# Mutating an antibody against a bacterial diguanylate cyclase

The target, a bacterial diguanylate cyclase sequence: MEQSRRSGIPMTLLALDLDWFKSINDSLGHQAGDAALRGVADILRARIRRSDRAFRIGGEEFLTFLYGADAERGRQIAEDLRNAVASKPLVPGRPITVSIGVAAYSGDQNWEQWLNRCDQNLYGAKAAGRNAVVG

The starting binder, an antibody Fv: VH: QVQLKESGPGLVAPSQSLSITCTVSGFDLEYRSINWVRQPPEKGLEWLGMIDDEGFSFYNSALKSRLSITKDNSKSQVFLKMNSLQTDDTARYYCAMTALGGILRYWGQGTLVTVSA VL: NIMMTQSPSSLAVSAGEKVTMSCKSSQSVTDPFEGLNYLAWYQQKPGQSPKLLIYWASTRKSGVPDRFTGSGSGTDFTLTINSVQTEDLAVYYCHQTLSGSTFGGGTKLEIK

The site spans a helical stretch of the target from W111 to A127, strands and a loop from A54 to L63, and the region around W20. Numbering runs sequentially along each chain. Antibody residues are marked heavy-chain or light-chain, and all others belong to the target.

Every structure and outcome here is computed rather than measured. Each step mutates the best design so far, called the baseline. At the outset, the antibody cannot be placed reliably on the target.

## Step 1: light-chain E34D

This mutation shortens an acidic CDR-L1 residue whose contacts are unknown. Is it expected to impair binding?

Prediction: Yes, binding is impaired. Neither version settles into a reliable position, so contacts cannot explain the difference. Glutamate stays.

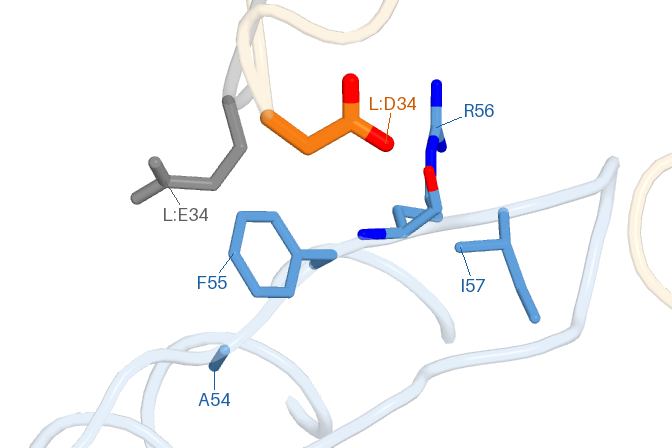
Light-chain E34D near target F55 and R56, with the old side chain gray, the new one orange and target residues blue. These views use one predicted model apiece and draw its polar contacts as dashes; the description keeps to bonds found in a majority of the models.

## Step 2: heavy-chain Y31F

This CDR-H1 tyrosine, also without defined contacts, loses its hydroxyl. Good or bad for predicted binding?

Prediction: Good. The complex now takes a credible shape, with the phenylalanine against the target's Y123, K126 and A127. A ring, a lysine's carbon chain and a methyl group probably suit a wholly nonpolar partner. Y31F enters the baseline.

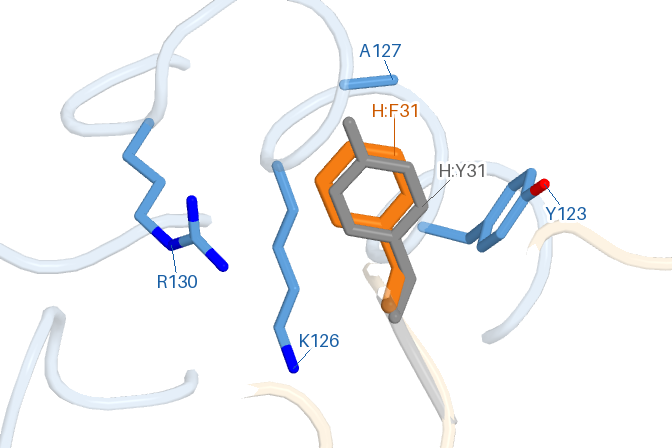
Heavy-chain Y31F with target Y123, K126, A127 and R130.

## Step 3: heavy-chain R105Y

The CDR-H3 arginine forms a salt bridge with the target's E112. Would tyrosine be worth keeping instead?

Prediction: No, modelled binding declines, and the antibody's placement becomes uncertain. Tyrosine cannot supply a positive charge, which likely matters beside E112. Arginine stays.

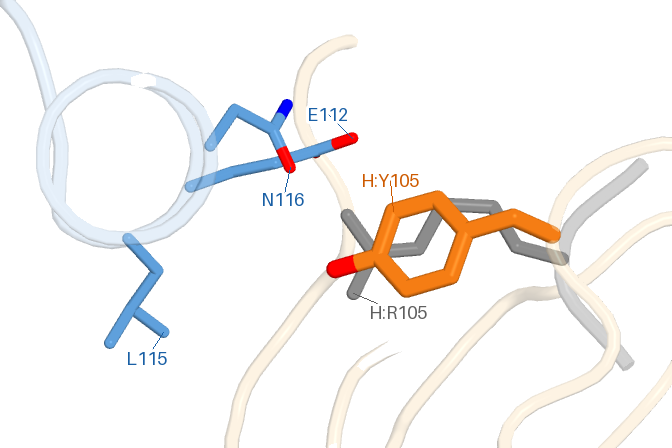
Heavy-chain R105Y with target E112, L115 and N116.

## Step 4: heavy-chain E54F

In CDR-H2, this glutamate rests against the target's W20 and hydrogen-bonds to the backbone of W20 and F21. Does phenylalanine sacrifice predicted binding strength?

Prediction: Yes, a great deal, and no dependable arrangement remains. Exposed backbone needs polar partners, so the ring probably fails to replace what the carboxylate provides. The baseline is unchanged.

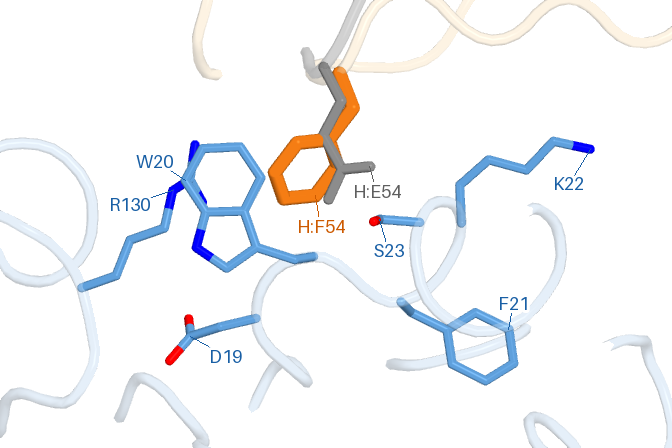
Heavy-chain E54F with target W20, F21, K22 and R130.

## Step 5: heavy-chain L100V

This CDR-H3 leucine nestles among the target's I57, L115 and D119. Is valine expected to impair binding?

Prediction: Yes, severely. The complex loses its defined shape. Valine is hydrophobic too, but it is shorter and branches nearer the backbone, so it may be unable to bridge the I57 loop and the helix. Leucine stays.

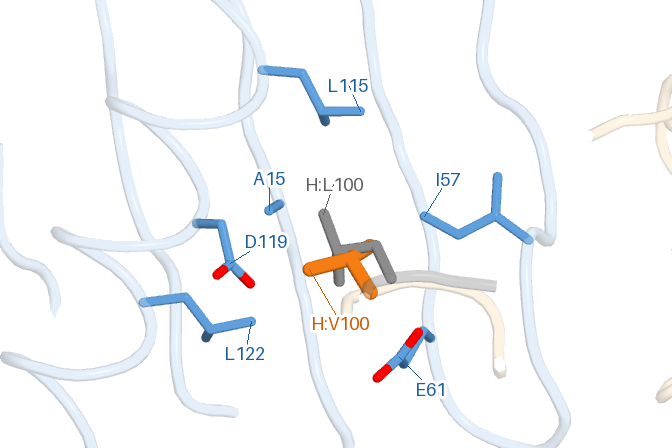
Heavy-chain L100V with target A15, I57, L115 and D119.

## Step 6: light-chain L36D

The CDR-L1 leucine lies against the target's F55 and I57. Is aspartate good or bad for predicted binding?

Prediction: Very bad, with the antibody no longer reliably placed. Burying a charge against these hydrophobic residues would cost it its water and offer little in return. The mutation is dropped.

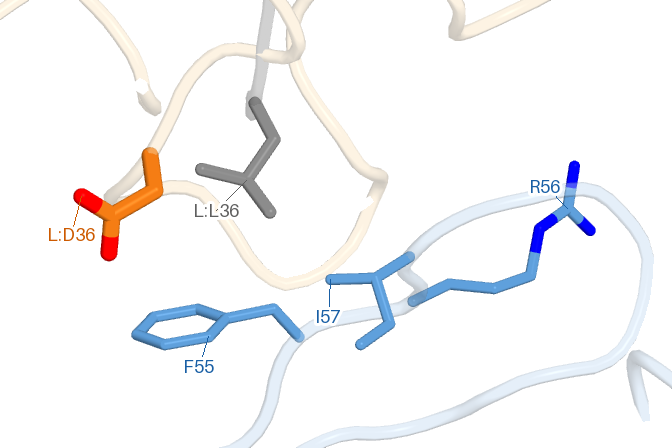
Light-chain L36D with target F55, R56 and I57.

## Step 7: light-chain Y38L

This CDR-L1 tyrosine touches the target's I57 and G58 and hydrogen-bonds to the backbone of R56 and G58. Would leucine be worth adopting?

Prediction: Yes, modelled binding improves. Leucine keeps only the I57 contact, while light-chain F33 gains one with A54. The smaller side chain may let the loop settle better, though the contacts do not fully explain the gain. Y38L is carried forward.

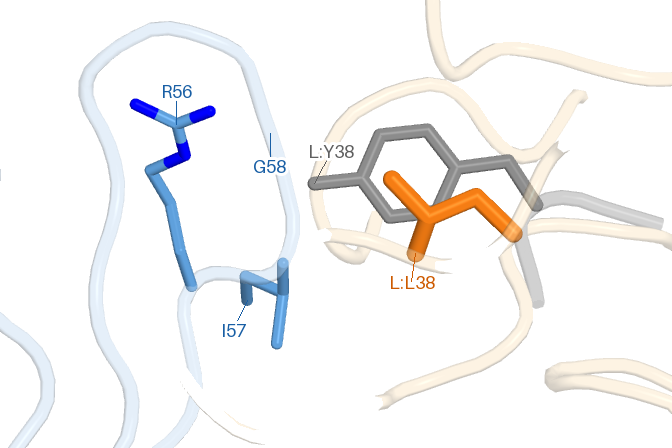
Light-chain Y38L with target R56, I57 and G58.

## Step 8: heavy-chain D28Y

The CDR-H1 aspartate leans on the target's Y123 and hydrogen-bonds to it through its own backbone. Does tyrosine sacrifice predicted binding strength?

Prediction: No, strength is about the same. The hydrogen bond survives and the packing goes, while heavy-chain R32 now touches Y123. A bond made by the backbone plausibly tolerates different side chains. The baseline keeps aspartate.

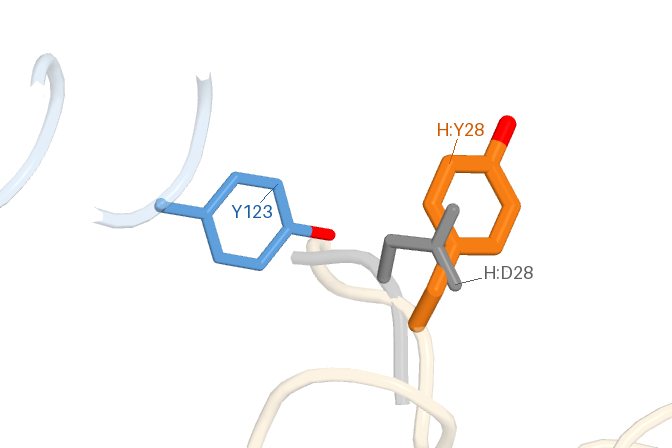
Heavy-chain D28Y with target Y123.

## Step 9: light-chain F33S

This CDR-L1 ring sits among the target's A41, R45, A54, F55, R56 and F62. Is serine expected to impair binding?

Prediction: Yes, binding is impaired. Serine only grazes R45, probably leaving a largely hydrophobic pocket unfilled. New contacts elsewhere, including a salt bridge from heavy-chain E54 to R130, do not make up for it. Phenylalanine stays.

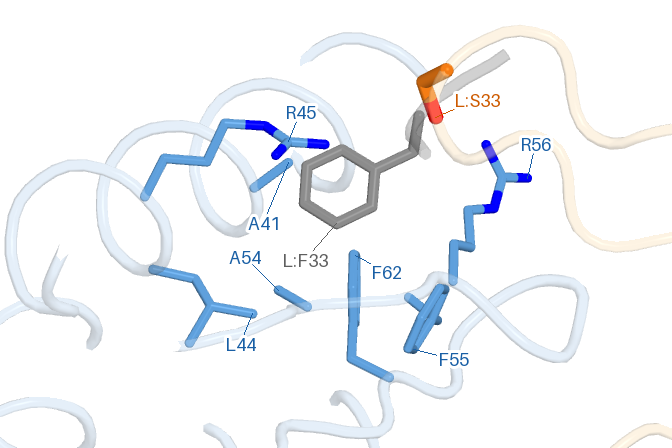
Light-chain F33S with target A41, R45, A54, F55, R56 and F62.

## Step 10: light-chain D31P

The CDR-L1 aspartate lies along the target's R56 and forms a salt bridge with it. Is proline good or bad for predicted binding?

Prediction: Neither. Proline still touches R56, without the salt bridge. Light-chain E34 loses contact with A54 and F55, but light-chain L36 gains a backbone hydrogen bond to R56, and heavy-chain R32 and L100 add packing. These shifts may cancel out. Aspartate stays.

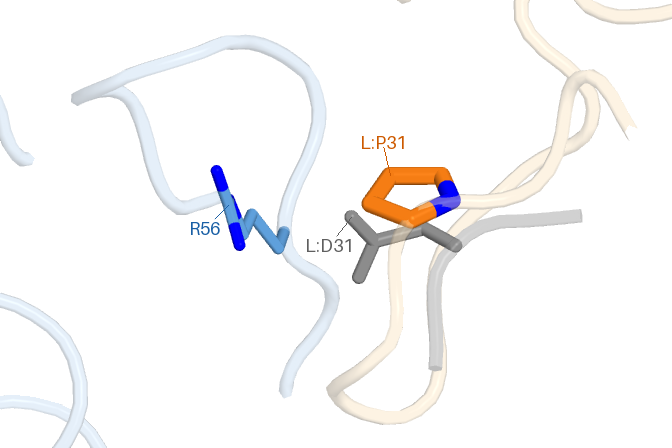
Light-chain D31P with target R56.

## Step 11: heavy-chain G101Y

This CDR-H3 glycine hydrogen-bonds through its backbone to the target's E61. Would tyrosine be worth keeping instead?

Prediction: No, modelled binding declines sharply. The ring reaches I57, but the E61 bond disappears, as do light-chain E34's contacts with A54 and F55. Glycine probably allows a close approach that a bulky ring blocks, and it stays.

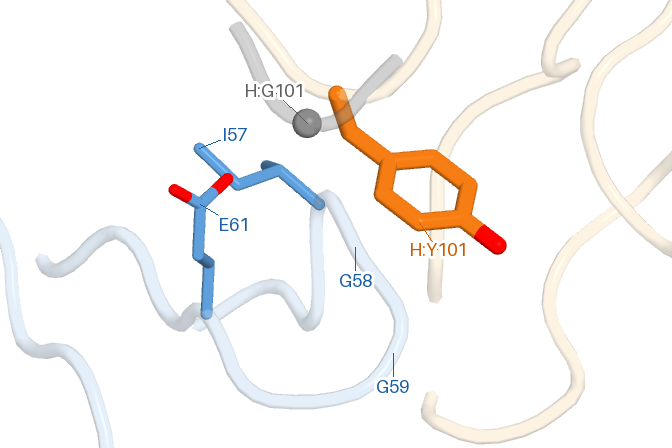
Heavy-chain G101Y with target I57, G58, G59 and E61.

## Step 12: heavy-chain A99K

This CDR-H3 alanine makes no lasting contact with the target. Does lysine sacrifice predicted binding strength?

Prediction: No, strength improves. The longer side chain reaches the target's N116 and forms a hydrogen bond. Its charge may also suit a helix carrying the acidic E112 and D119. A99K joins the baseline.

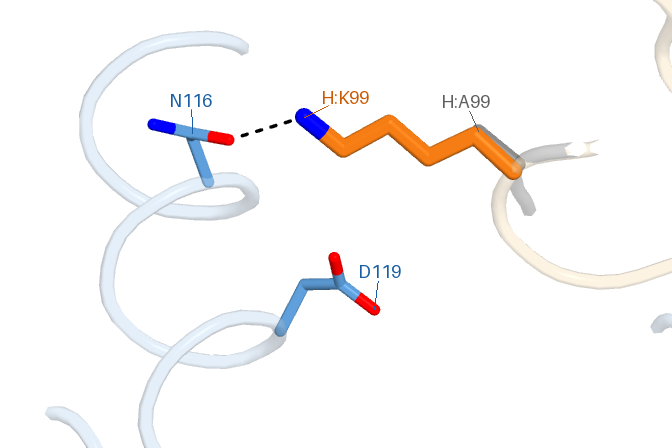
Heavy-chain A99K with target N116 and D119.

## Step 13: heavy-chain G102P

This CDR-H3 glycine has no consistent partner on the target. Is proline expected to impair binding?

Prediction: No, it improves binding. Proline settles against the target's G58 and may stiffen the antibody loop in a useful shape. Heavy-chain E54 gains packing and a salt bridge with R130, although heavy-chain D52 comes close to the like-charged E60. G102P is carried forward.

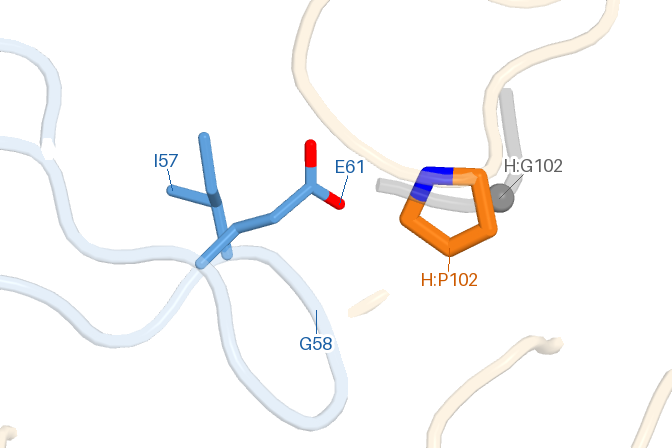
Heavy-chain G102P with target I57, G58 and E61.

## Step 14: light-chain D31W

The aspartate still rests against the target's R56, paired with its charge. Is tryptophan good or bad for predicted binding?

Prediction: Bad. Tryptophan touches R56 without a salt bridge, and heavy-chain E54 loses its packing against R130. Proline gave up the same bridge harmlessly on an earlier baseline, so bulk, or a lack of compensating contacts, may be to blame. Aspartate stays.

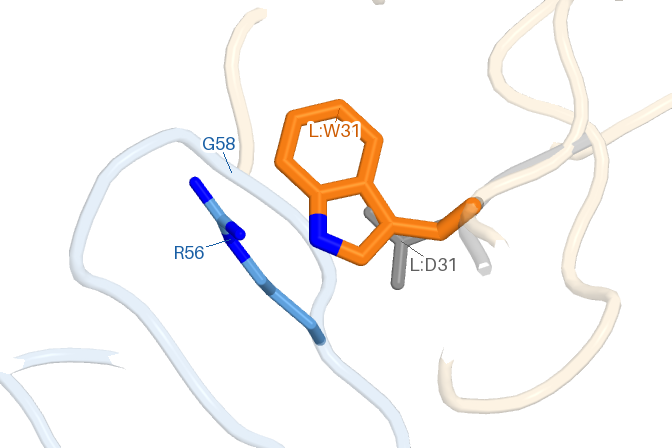
Light-chain D31W with target R56 and G58.

## The resulting design

The best design combines heavy-chain Y31F+A99K+G102P with light-chain Y38L. It is predicted to bind far better than the start, with a confidently modelled interface.

Its sequence: VH: QVQLKESGPGLVAPSQSLSITCTVSGFDLEFRSINWVRQPPEKGLEWLGMIDDEGFSFYNSALKSRLSITKDNSKSQVFLKMNSLQTDDTARYYCAMTKLGPILRYWGQGTLVTVSA VL: NIMMTQSPSSLAVSAGEKVTMSCKSSQSVTDPFEGLNLLAWYQQKPGQSPKLLIYWASTRKSGVPDRFTGSGSGTDFTLTINSVQTEDLAVYYCHQTLSGSTFGGGTKLEIK

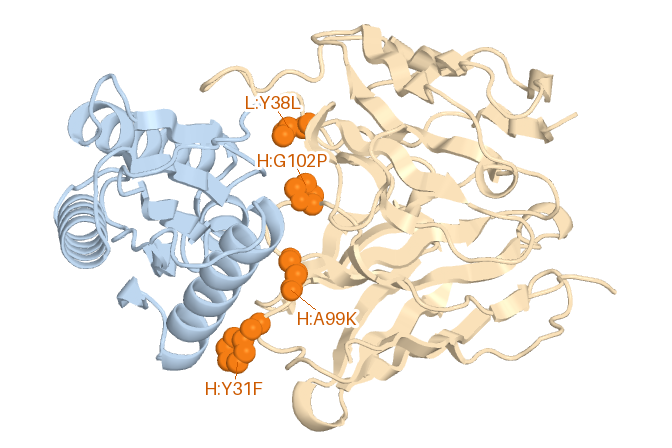
The whole final complex, with the target pale blue, the binder pale orange and side chains that differ from the start as orange spheres.

## What this target wants from a binder

The predictions favor well-fitted hydrophobic side chains around the target's F55 and I57: leucine at heavy-chain 100 and light-chain 36 and 38, and phenylalanine at light-chain 33 in the neighboring pocket. Heavy-chain 31 prefers phenylalanine to tyrosine against Y123, K126 and A127.

They also favor matched polar partners. Heavy-chain R105 and K99 face E112 and N116, while heavy-chain E54 meets the W20 backbone and R130. Beside the target's G58 and E61, CDR-H3 does best with glycine at 101 and proline at 102.

The changes to avoid are shrinking heavy-chain L100 or light-chain F33 and E34, putting aspartate at light-chain 36, and trading heavy-chain E54, G101 or R105 for an aromatic ring. Heavy-chain 28 tolerates tyrosine, and light-chain 31 tolerates proline but not tryptophan; neither position offers a predicted gain from the mutations tried.